The target is a carrier domain-containing protein from Mollicutes.

Target sequence: MAIYNQIVKELKSRGAKGNITKDSEFKSLGLDSLDLMDMVVTLEEKLNIRISDDQLLSLRTIDDLLKVIEELQ

Starting nanobody, numbered sequentially along the chain: QGQLVESGGGLVQPGGSLRLSCADAGSLFSISIMAWYRQAPGKERELVARIYSNGKADYADFVKGRFTISRDNAKSTLYLQMNSLKPEDTAMYYCARILYTDPGWQMYWGQGTRVTVSA

Here is the predicted structure of the unmutated complex.
């Protein structure tokens, strides 16, 4: 749950809109490509992980990102 | 999907240096993750280094300390400075652009530039 809360925090700090749930898709959050990239960089730094390009390509929902991060910790 | 064009490859002796460049003709360079991958004969393509739009860089474990990735957003150009080259660095080197587009993250590849490290 702490990882999920961190993801939501980073999304909201960049202006993500709406009620964010695990099923929310990144495309629905109102963030542009730069905002999403900056979020990924910040999460990698804070959690001391490295998300691969193949893992990035697989991301559609918040839950997808959560599962990738859980696998890397 | 703009074109990615690598250059700077060639033949170099062990211990030598090369600087690879990748020119991006498209308009999406400044908002993209840029990366160098390589593929040696008989091996899978592997990440060498990647650099975020803000300049933060990530390196594969085998290249930290020898290679430096950099980007010039004003020129839409990605670089890889390769020092202390070894024969195992012999490979085709590919530029890649990774960016989020609806509905997800996408990856685009250049045609590659060949690096050969041998006596």
């Amino acid at each position: 749950m702490a990882i999920y809360n961190q993801i939501v925090k980073e999304l909201k700090s960049r202006g993500a809109k709406g009620n964010i749930t695990k099923d929310s898709e990144f495309k629905s959050l109102g963030l542009d490509s730069l905002d999403l990239m900056d979020m990924v960089v910040t999460l990698e730094e804070k959690l001391n992980i490295r998300i691969s390009d193949d893992q990035l390509l697989s991301l559609r929902t918040i839950d997808d990102l959560l599962k990738v991060i859980e696998e890397l910790q | 999907q703009g074109q990615l064009v690598e250059s700077g490859g060639g033949l170099v002796q062990p211990g030598g240096s090369l600087r690879l460049s990748c020119a991006d003709a498209g308009s999406l360079f400044s908002i993209s993750i840029m990366a160098w991958y390589r593929q040696a004969p008989g091996k899978e393509r592997e990440l060498v280094a990647r650099i975020y739009s803000n300049g933060k860089a990530d390196y594969a474990d085998f290249v930290k300390g020898r290679f430096t990735i950099s980007r010039d957003n004003a020129k839409s150009t990605l670089y890889l400075q390769m020092n202390s080259l070894k024969p195992e660095d012999t490979a085709m080197y590919y530029c890649a652009r990774i960016l989020y587009t609806d509905p997800g993250w996408q990856m685009y590849w250049g045609q590659g530039t060949r690096v050969t490290v041998s006596a």

All structures and outcomes described here come from computation, and none has been measured in the laboratory.

## Round 1: S53A

The first swap examined is S53A, in the binder's CDR2, where the serine rests against M37 on a target helix. Predicted binding is enhanced, and the variant becomes the baseline, the design on which further swaps are made.

The alanine still rests against target M37. Since methionine is largely nonpolar, it probably suits a plain methyl group better than a hydroxyl, which prefers water or a hydrogen-bonding partner.

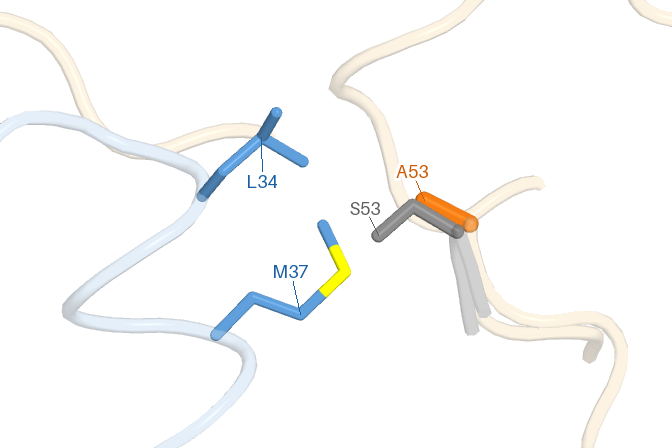
S53A is shown with the old side chain in gray, the new one in orange, and target L34 and M37 in blue. The close-ups each come from a single predicted structure, whose polar contacts are dashed; the text follows the consensus of the predictions, so the two can differ.

## Round 2: Q106L

Binder Q106, in CDR3, only grazes target L57. With Q106L, predicted binding goes down, so the glutamine stays.

Leucine also does no more than graze L57. A likely reading is that this position remains mostly exposed, so the swap adds greasy surface without burying it.

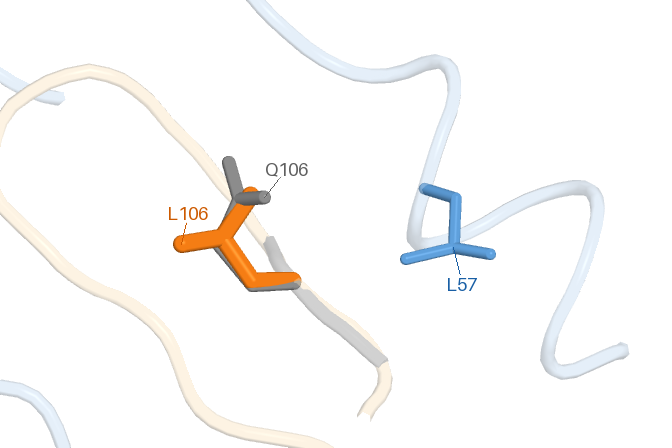
Q106L is shown beside target L57.

## Round 3: M107V

M107V changes a CDR3 methionine that lies against target D53 and L57. The variant is predicted to leave the binder far less able to bind, and it is dropped.

No reliable bound structure emerges, so there are no new contacts to read. Valine is short and branches close to the backbone, and it may lack the reach this position needs.

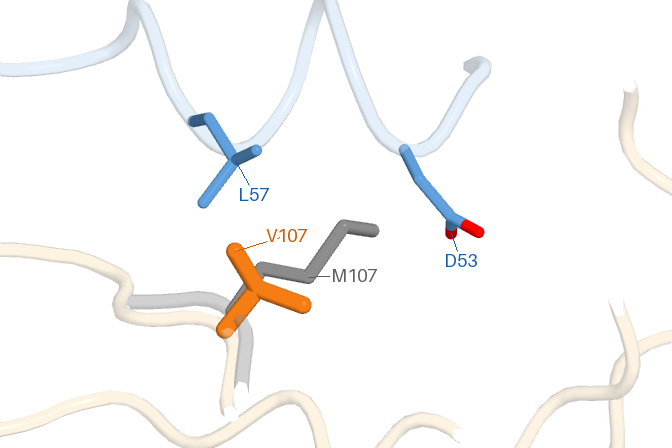
M107V is shown with target D53 and L57.

## Round 4: D58N

In the baseline, binder D58 in CDR2 leans on target R50 and sits near another negative charge, target E44. Once D58N is made, the modelled interaction is strengthened, and the swap joins the baseline.

Asparagine keeps the contact with target R50 and has nearly the same shape without the charge. Relief of repulsion from E44 may explain the gain. There is a trade, however, because aspartate can form a salt bridge with target R50, as it does in the starting design.

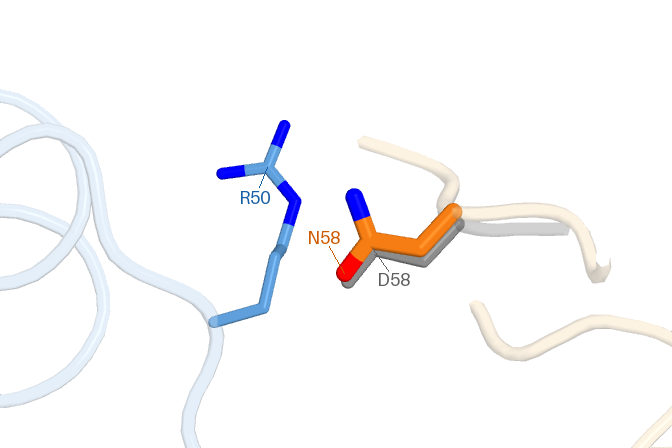
D58N is shown next to target R50.

## Round 5: K56H

Binder K56, also in CDR2, lies against target E45 and forms a salt bridge with it. With K56H, binding is expected to decrease relative to the baseline, which keeps its lysine.

Histidine only brushes target V41 and E45, and the salt bridge is gone. Being shorter and mostly neutral, it seems a poor stand-in for a long, positive side chain facing an acid.

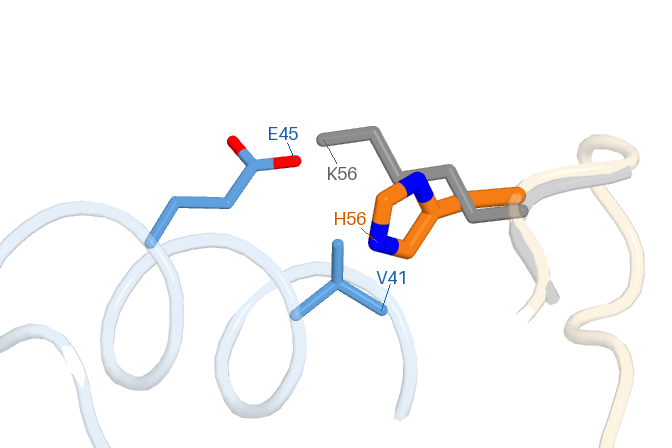
K56H is shown with target V41 and E45.

## Round 6: I31H and W105I

Here I31H and W105I are examined together. Binder I31 in CDR1 touches target L34, while W105 in CDR3 covers target L36, M37, L56 and L57. Predicted binding is greatly diminished, and neither swap is kept.

The variant cannot be placed on the target with confidence. Isoleucine is probably too small to span the tryptophan's hydrophobic patch, and histidine brings polarity next to a leucine, but the two effects cannot be separated.

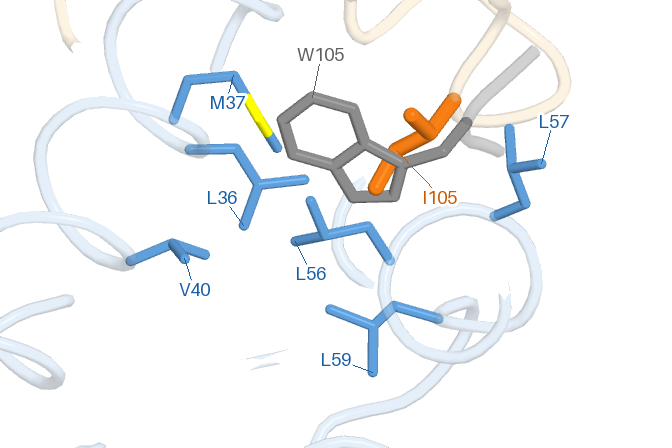
W105I is shown among target L36, M37, V40, L56, L57 and L59.

## Round 7: I33V

Binder I33, in CDR1, presses against target M37. With I33V, predicted binding goes down sharply, and the baseline is unchanged.

Although valine is only one carbon smaller, the complex no longer has a dependable predicted arrangement. This suggests that the fit around M37 is tight, though there are no new contacts to confirm it.

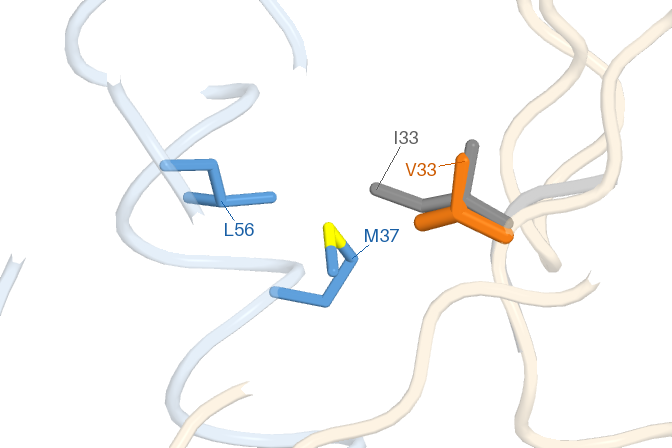
I33V is shown near target M37 and L56.

## Round 8: M107R

M107R replaces the CDR3 methionine that contacts target D53 and L57. The variant is predicted to leave the binder better able to bind, and it becomes the baseline.

Arginine holds on to target L57 and adds a salt bridge with target D54. Its long stem appears to supply the reach that valine lacks, while its charged tip suits the acidic residues beside the hydrophobic patch.

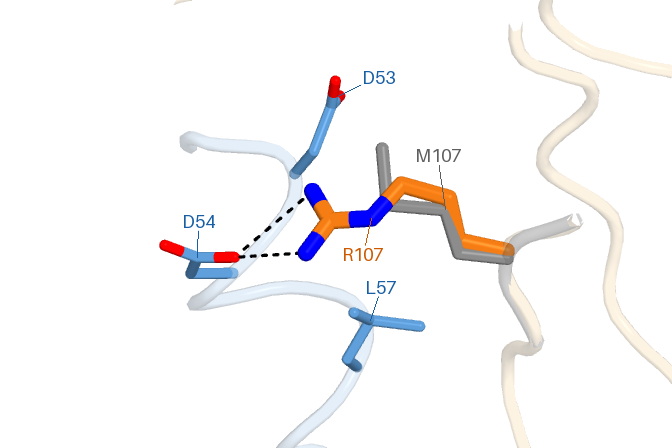
M107R is shown with target D53, D54 and L57.

## Round 9: N58I

Binder N58 in CDR2 rests on target R50. Once N58I is made, the computed interaction is undermined, so asparagine is retained.

Isoleucine rests on the same arginine, and the contacts alone do not explain the loss. A polar side chain may simply be more at home between the charges of target E44 and R50.

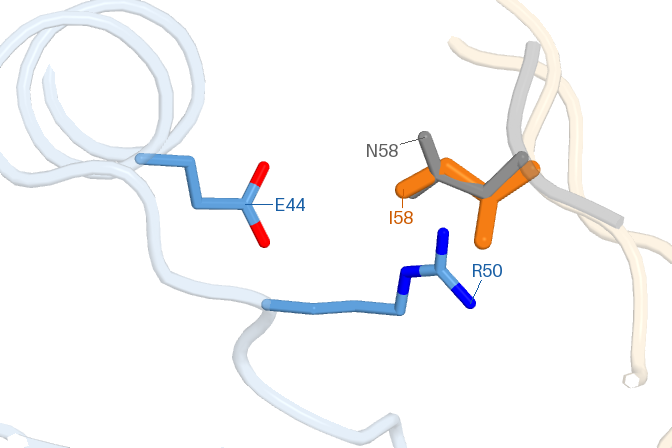
N58I is shown with target E44 and R50.

## Round 10: P103Y and Q106D

This round pairs two CDR3 swaps, P103Y and Q106D. The proline has only glancing contact with target K27 and R60, as does the glutamine with target L57. Binding is expected to decrease relative to the baseline, and both swaps are discarded.

Neither new side chain makes lasting contact with the target. Losing proline may loosen the loop, or aspartate may be unwelcome near the target's acidic D53 and D54. Either swap could be responsible.

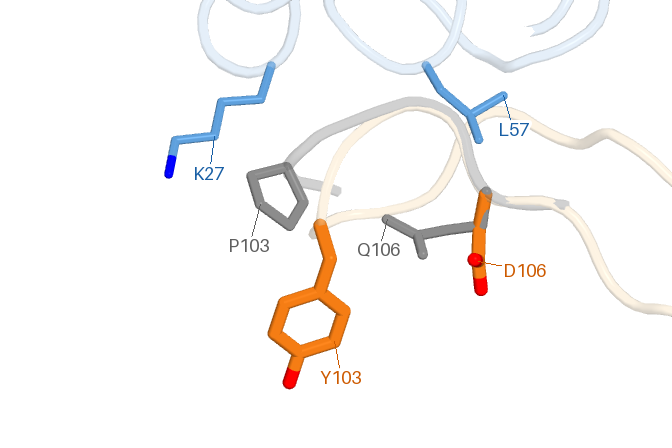
P103Y and Q106D are shown with target K27 and L57.

## Round 11: S32A and N58I

Here S32A in CDR1 is examined alongside N58I in CDR2. The serine skims target M37, and the asparagine lies against target R50. Predicted binding is diminished, leaving the baseline as it is.

Both new residues keep those contacts, but other parts of the interface shift. Binder R50 loses its salt bridge with target E44, and binder Y52 and A53 come away from target M37. Meanwhile, binder I31, Y52 and L99 gain contacts with target S33, E44 and M37, respectively, which apparently do not compensate. Since N58I is unfavorable alone, the part played by S32A is unclear.

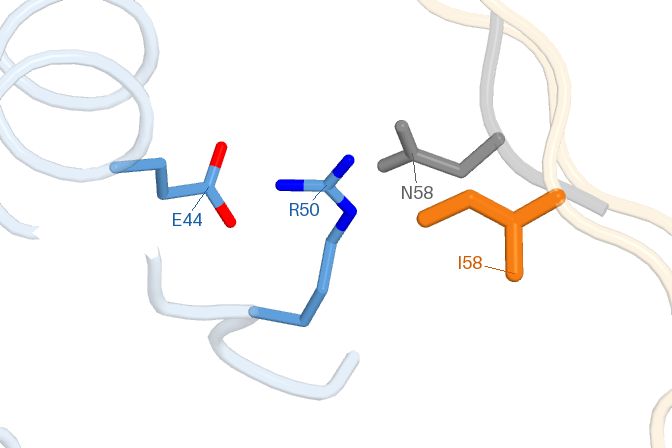
N58I is shown alongside target E44 and R50.

## Round 12: W105E

Binder W105 in CDR3 spans target L36, M37, L56 and L57. With W105E, predicted binding falls steeply, and the tryptophan stays.

No trustworthy complex is obtained. Because this swap is made alone, the loss can be assigned to this position. The likely cause is that a broad aromatic ring gives way to a smaller, charged group that is costly to bury among nonpolar side chains.

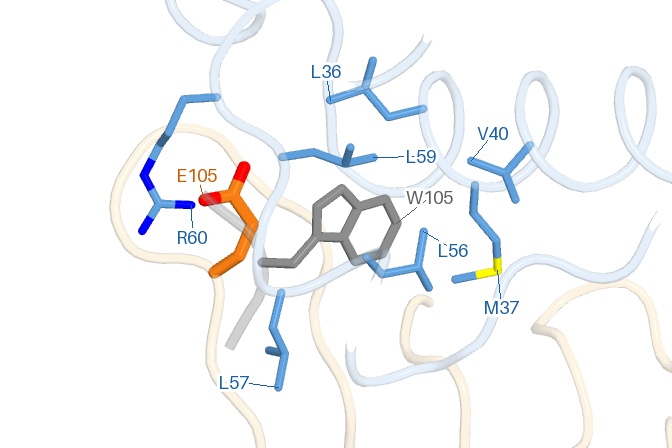
W105E is laid onto the earlier design's pose, with target L36, M37, V40, L56, L57, L59 and R60.

## Round 13: L99I and Y100F

L99I and Y100F alter neighbors in CDR3. Binder L99 just reaches target S33. Y100 sits against target F26, S33 and L36, with one hydrogen bond to the backbone of target K27 and another from its own backbone to S33. The variant is predicted to be better able to bind, and both swaps enter the baseline.

I99 remains at the fringe of the interface. F100 loses the hydrogen bond to K27 but now lies against that residue, and it keeps the other contacts. The ring thus seems to matter more than the hydroxyl, although neither swap can be credited alone.

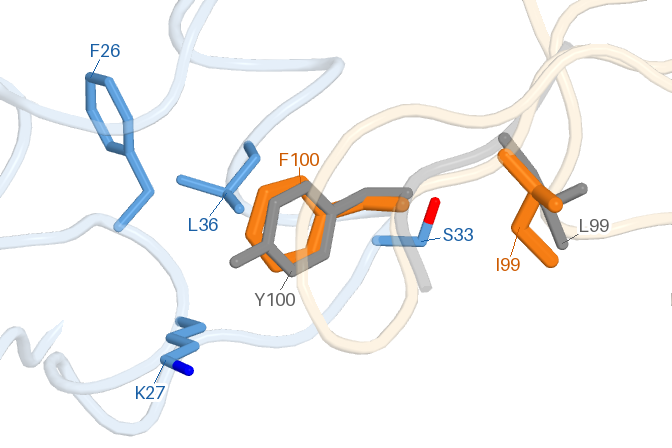
Y100F and L99I are shown with target F26, K27, S33 and L36.

## Round 14: R50Y and W105H

Binder R50 in CDR2 forms salt bridges with target E44 and D53 and a hydrogen bond to the backbone of target I51. Binder W105 covers the hydrophobic patch around target L36 and L56. Once R50Y and W105H are made, the modelled interaction is severely undermined, and the pair is set aside.

The binder's position on the target becomes uncertain. Tyrosine cannot replace the salt bridges, and histidine is smaller and more polar than tryptophan, so either swap could plausibly account for the loss.

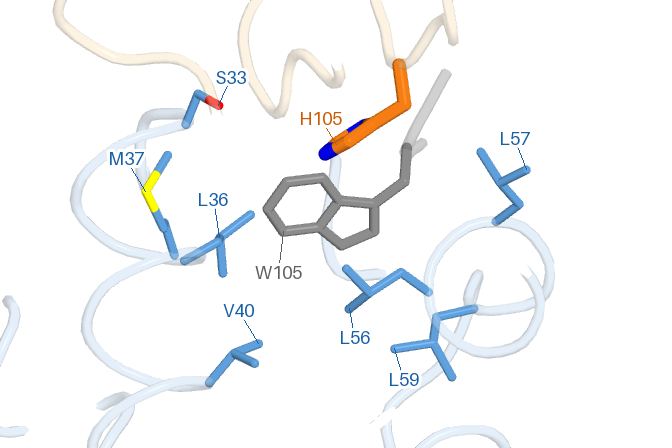
W105H is laid onto the earlier design's pose, with target S33, L36, M37, V40, L56, L57 and L59.

## Round 15: I98H

Binder I98, in CDR3, rests against target D53. With I98H, binding is expected to drop far below the baseline, so isoleucine is kept.

Histidine touches both D53 and L57 of the target, so lost contacts do not explain the result. Its polar ring may fit poorly in a space suited to an aliphatic side chain. Touching more of the target does not guarantee a better prediction.

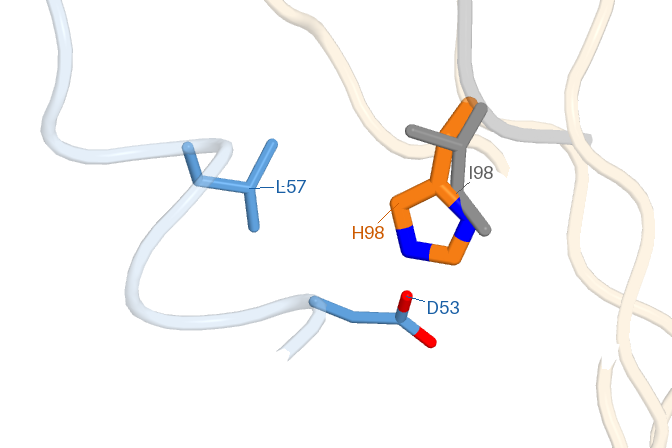
I98H is shown with target D53 and L57.

## Round 16: A35H and Y52F

Here A35H in CDR1 and Y52F in CDR2 are examined. The alanine scarcely reaches target D53, while the tyrosine lies on target M37 and V41 and hydrogen-bonds to target E44. Predicted binding is essentially unaffected, and the baseline stands.

H35 now meets D53 and hydrogen-bonds to it, and binder I98 gains contact with target L57. F52 keeps the nonpolar contacts but loses the bond to E44. A gain and a loss may cancel, or both swaps may matter little.

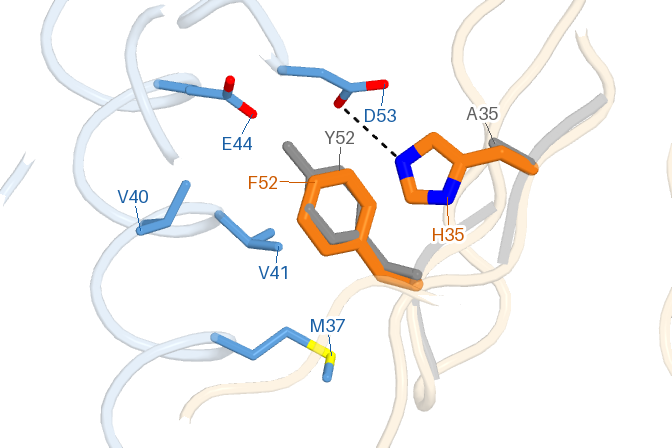
Y52F and A35H are shown with target M37, V40, V41, E44 and D53.

## Round 17: N58D

N58D restores the starting residue in CDR2, where asparagine leans on target R50. Predicted binding stays about level, and the baseline keeps N58.

Aspartate holds that contact and forms a salt bridge with target R50, but it again sits near the like charge of target E44. Attraction and repulsion appear to balance here. The aspartate replaced in round 4 lacks this salt bridge, which may be why asparagine has the advantage there.

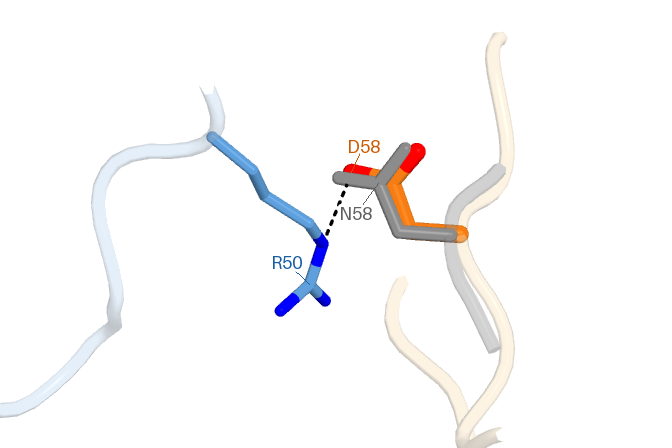
N58D is shown next to target R50.

## The final design

The best design carries S53A, D58N, L99I, Y100F and M107R. It is predicted to bind far better than the starting nanobody, and its interface is modelled with confidence.

Final sequence: QGQLVESGGGLVQPGGSLRLSCADAGSLFSISIMAWYRQAPGKERELVARIYANGKANYADFVKGRFTISRDNAKSTLYLQMNSLKPEDTAMYYCARIIFTDPGWQRYWGQGTRVTVSA

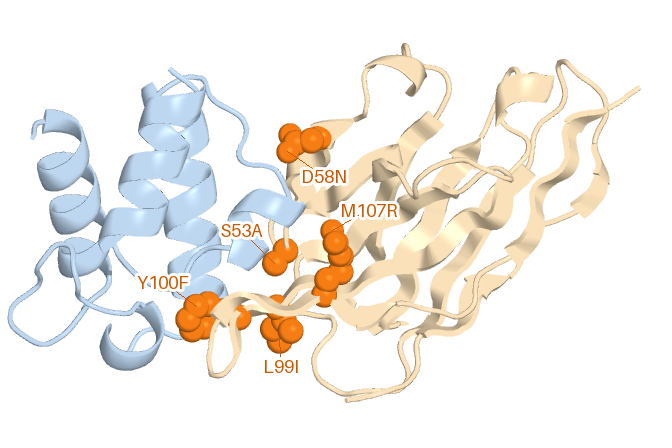
The final complex is shown with the target in pale blue, the binder in pale orange, and the side chains that differ from the start as orange spheres.

The predictions favor a closely fitted nonpolar center. On the binder, this means tryptophan at 105 over target L36, M37, L56 and L57, with isoleucine at 33 and alanine at 53 against M37. Aromatic rings at binder positions 52 and 100 extend the contact, with F100 favored in combination with I99, and isoleucine is preferred to histidine at 98.

Around that center, the predictions favor long, positive side chains facing the target's acids: binder R50 toward E44 and D53, K56 toward E45, and R107 toward D54. Binder position 58, which lies between opposite charges, suits a small polar residue, either asparagine or aspartate.

The changes to avoid, by these predictions, are shortening the binder's side chains at 33 or 107, replacing W105 with something smaller or charged, putting histidine at 98, and giving up the salt bridges to the target's acids. Greasy side chains at 58 or 106 are also disfavored, as they gain no new contact with the target.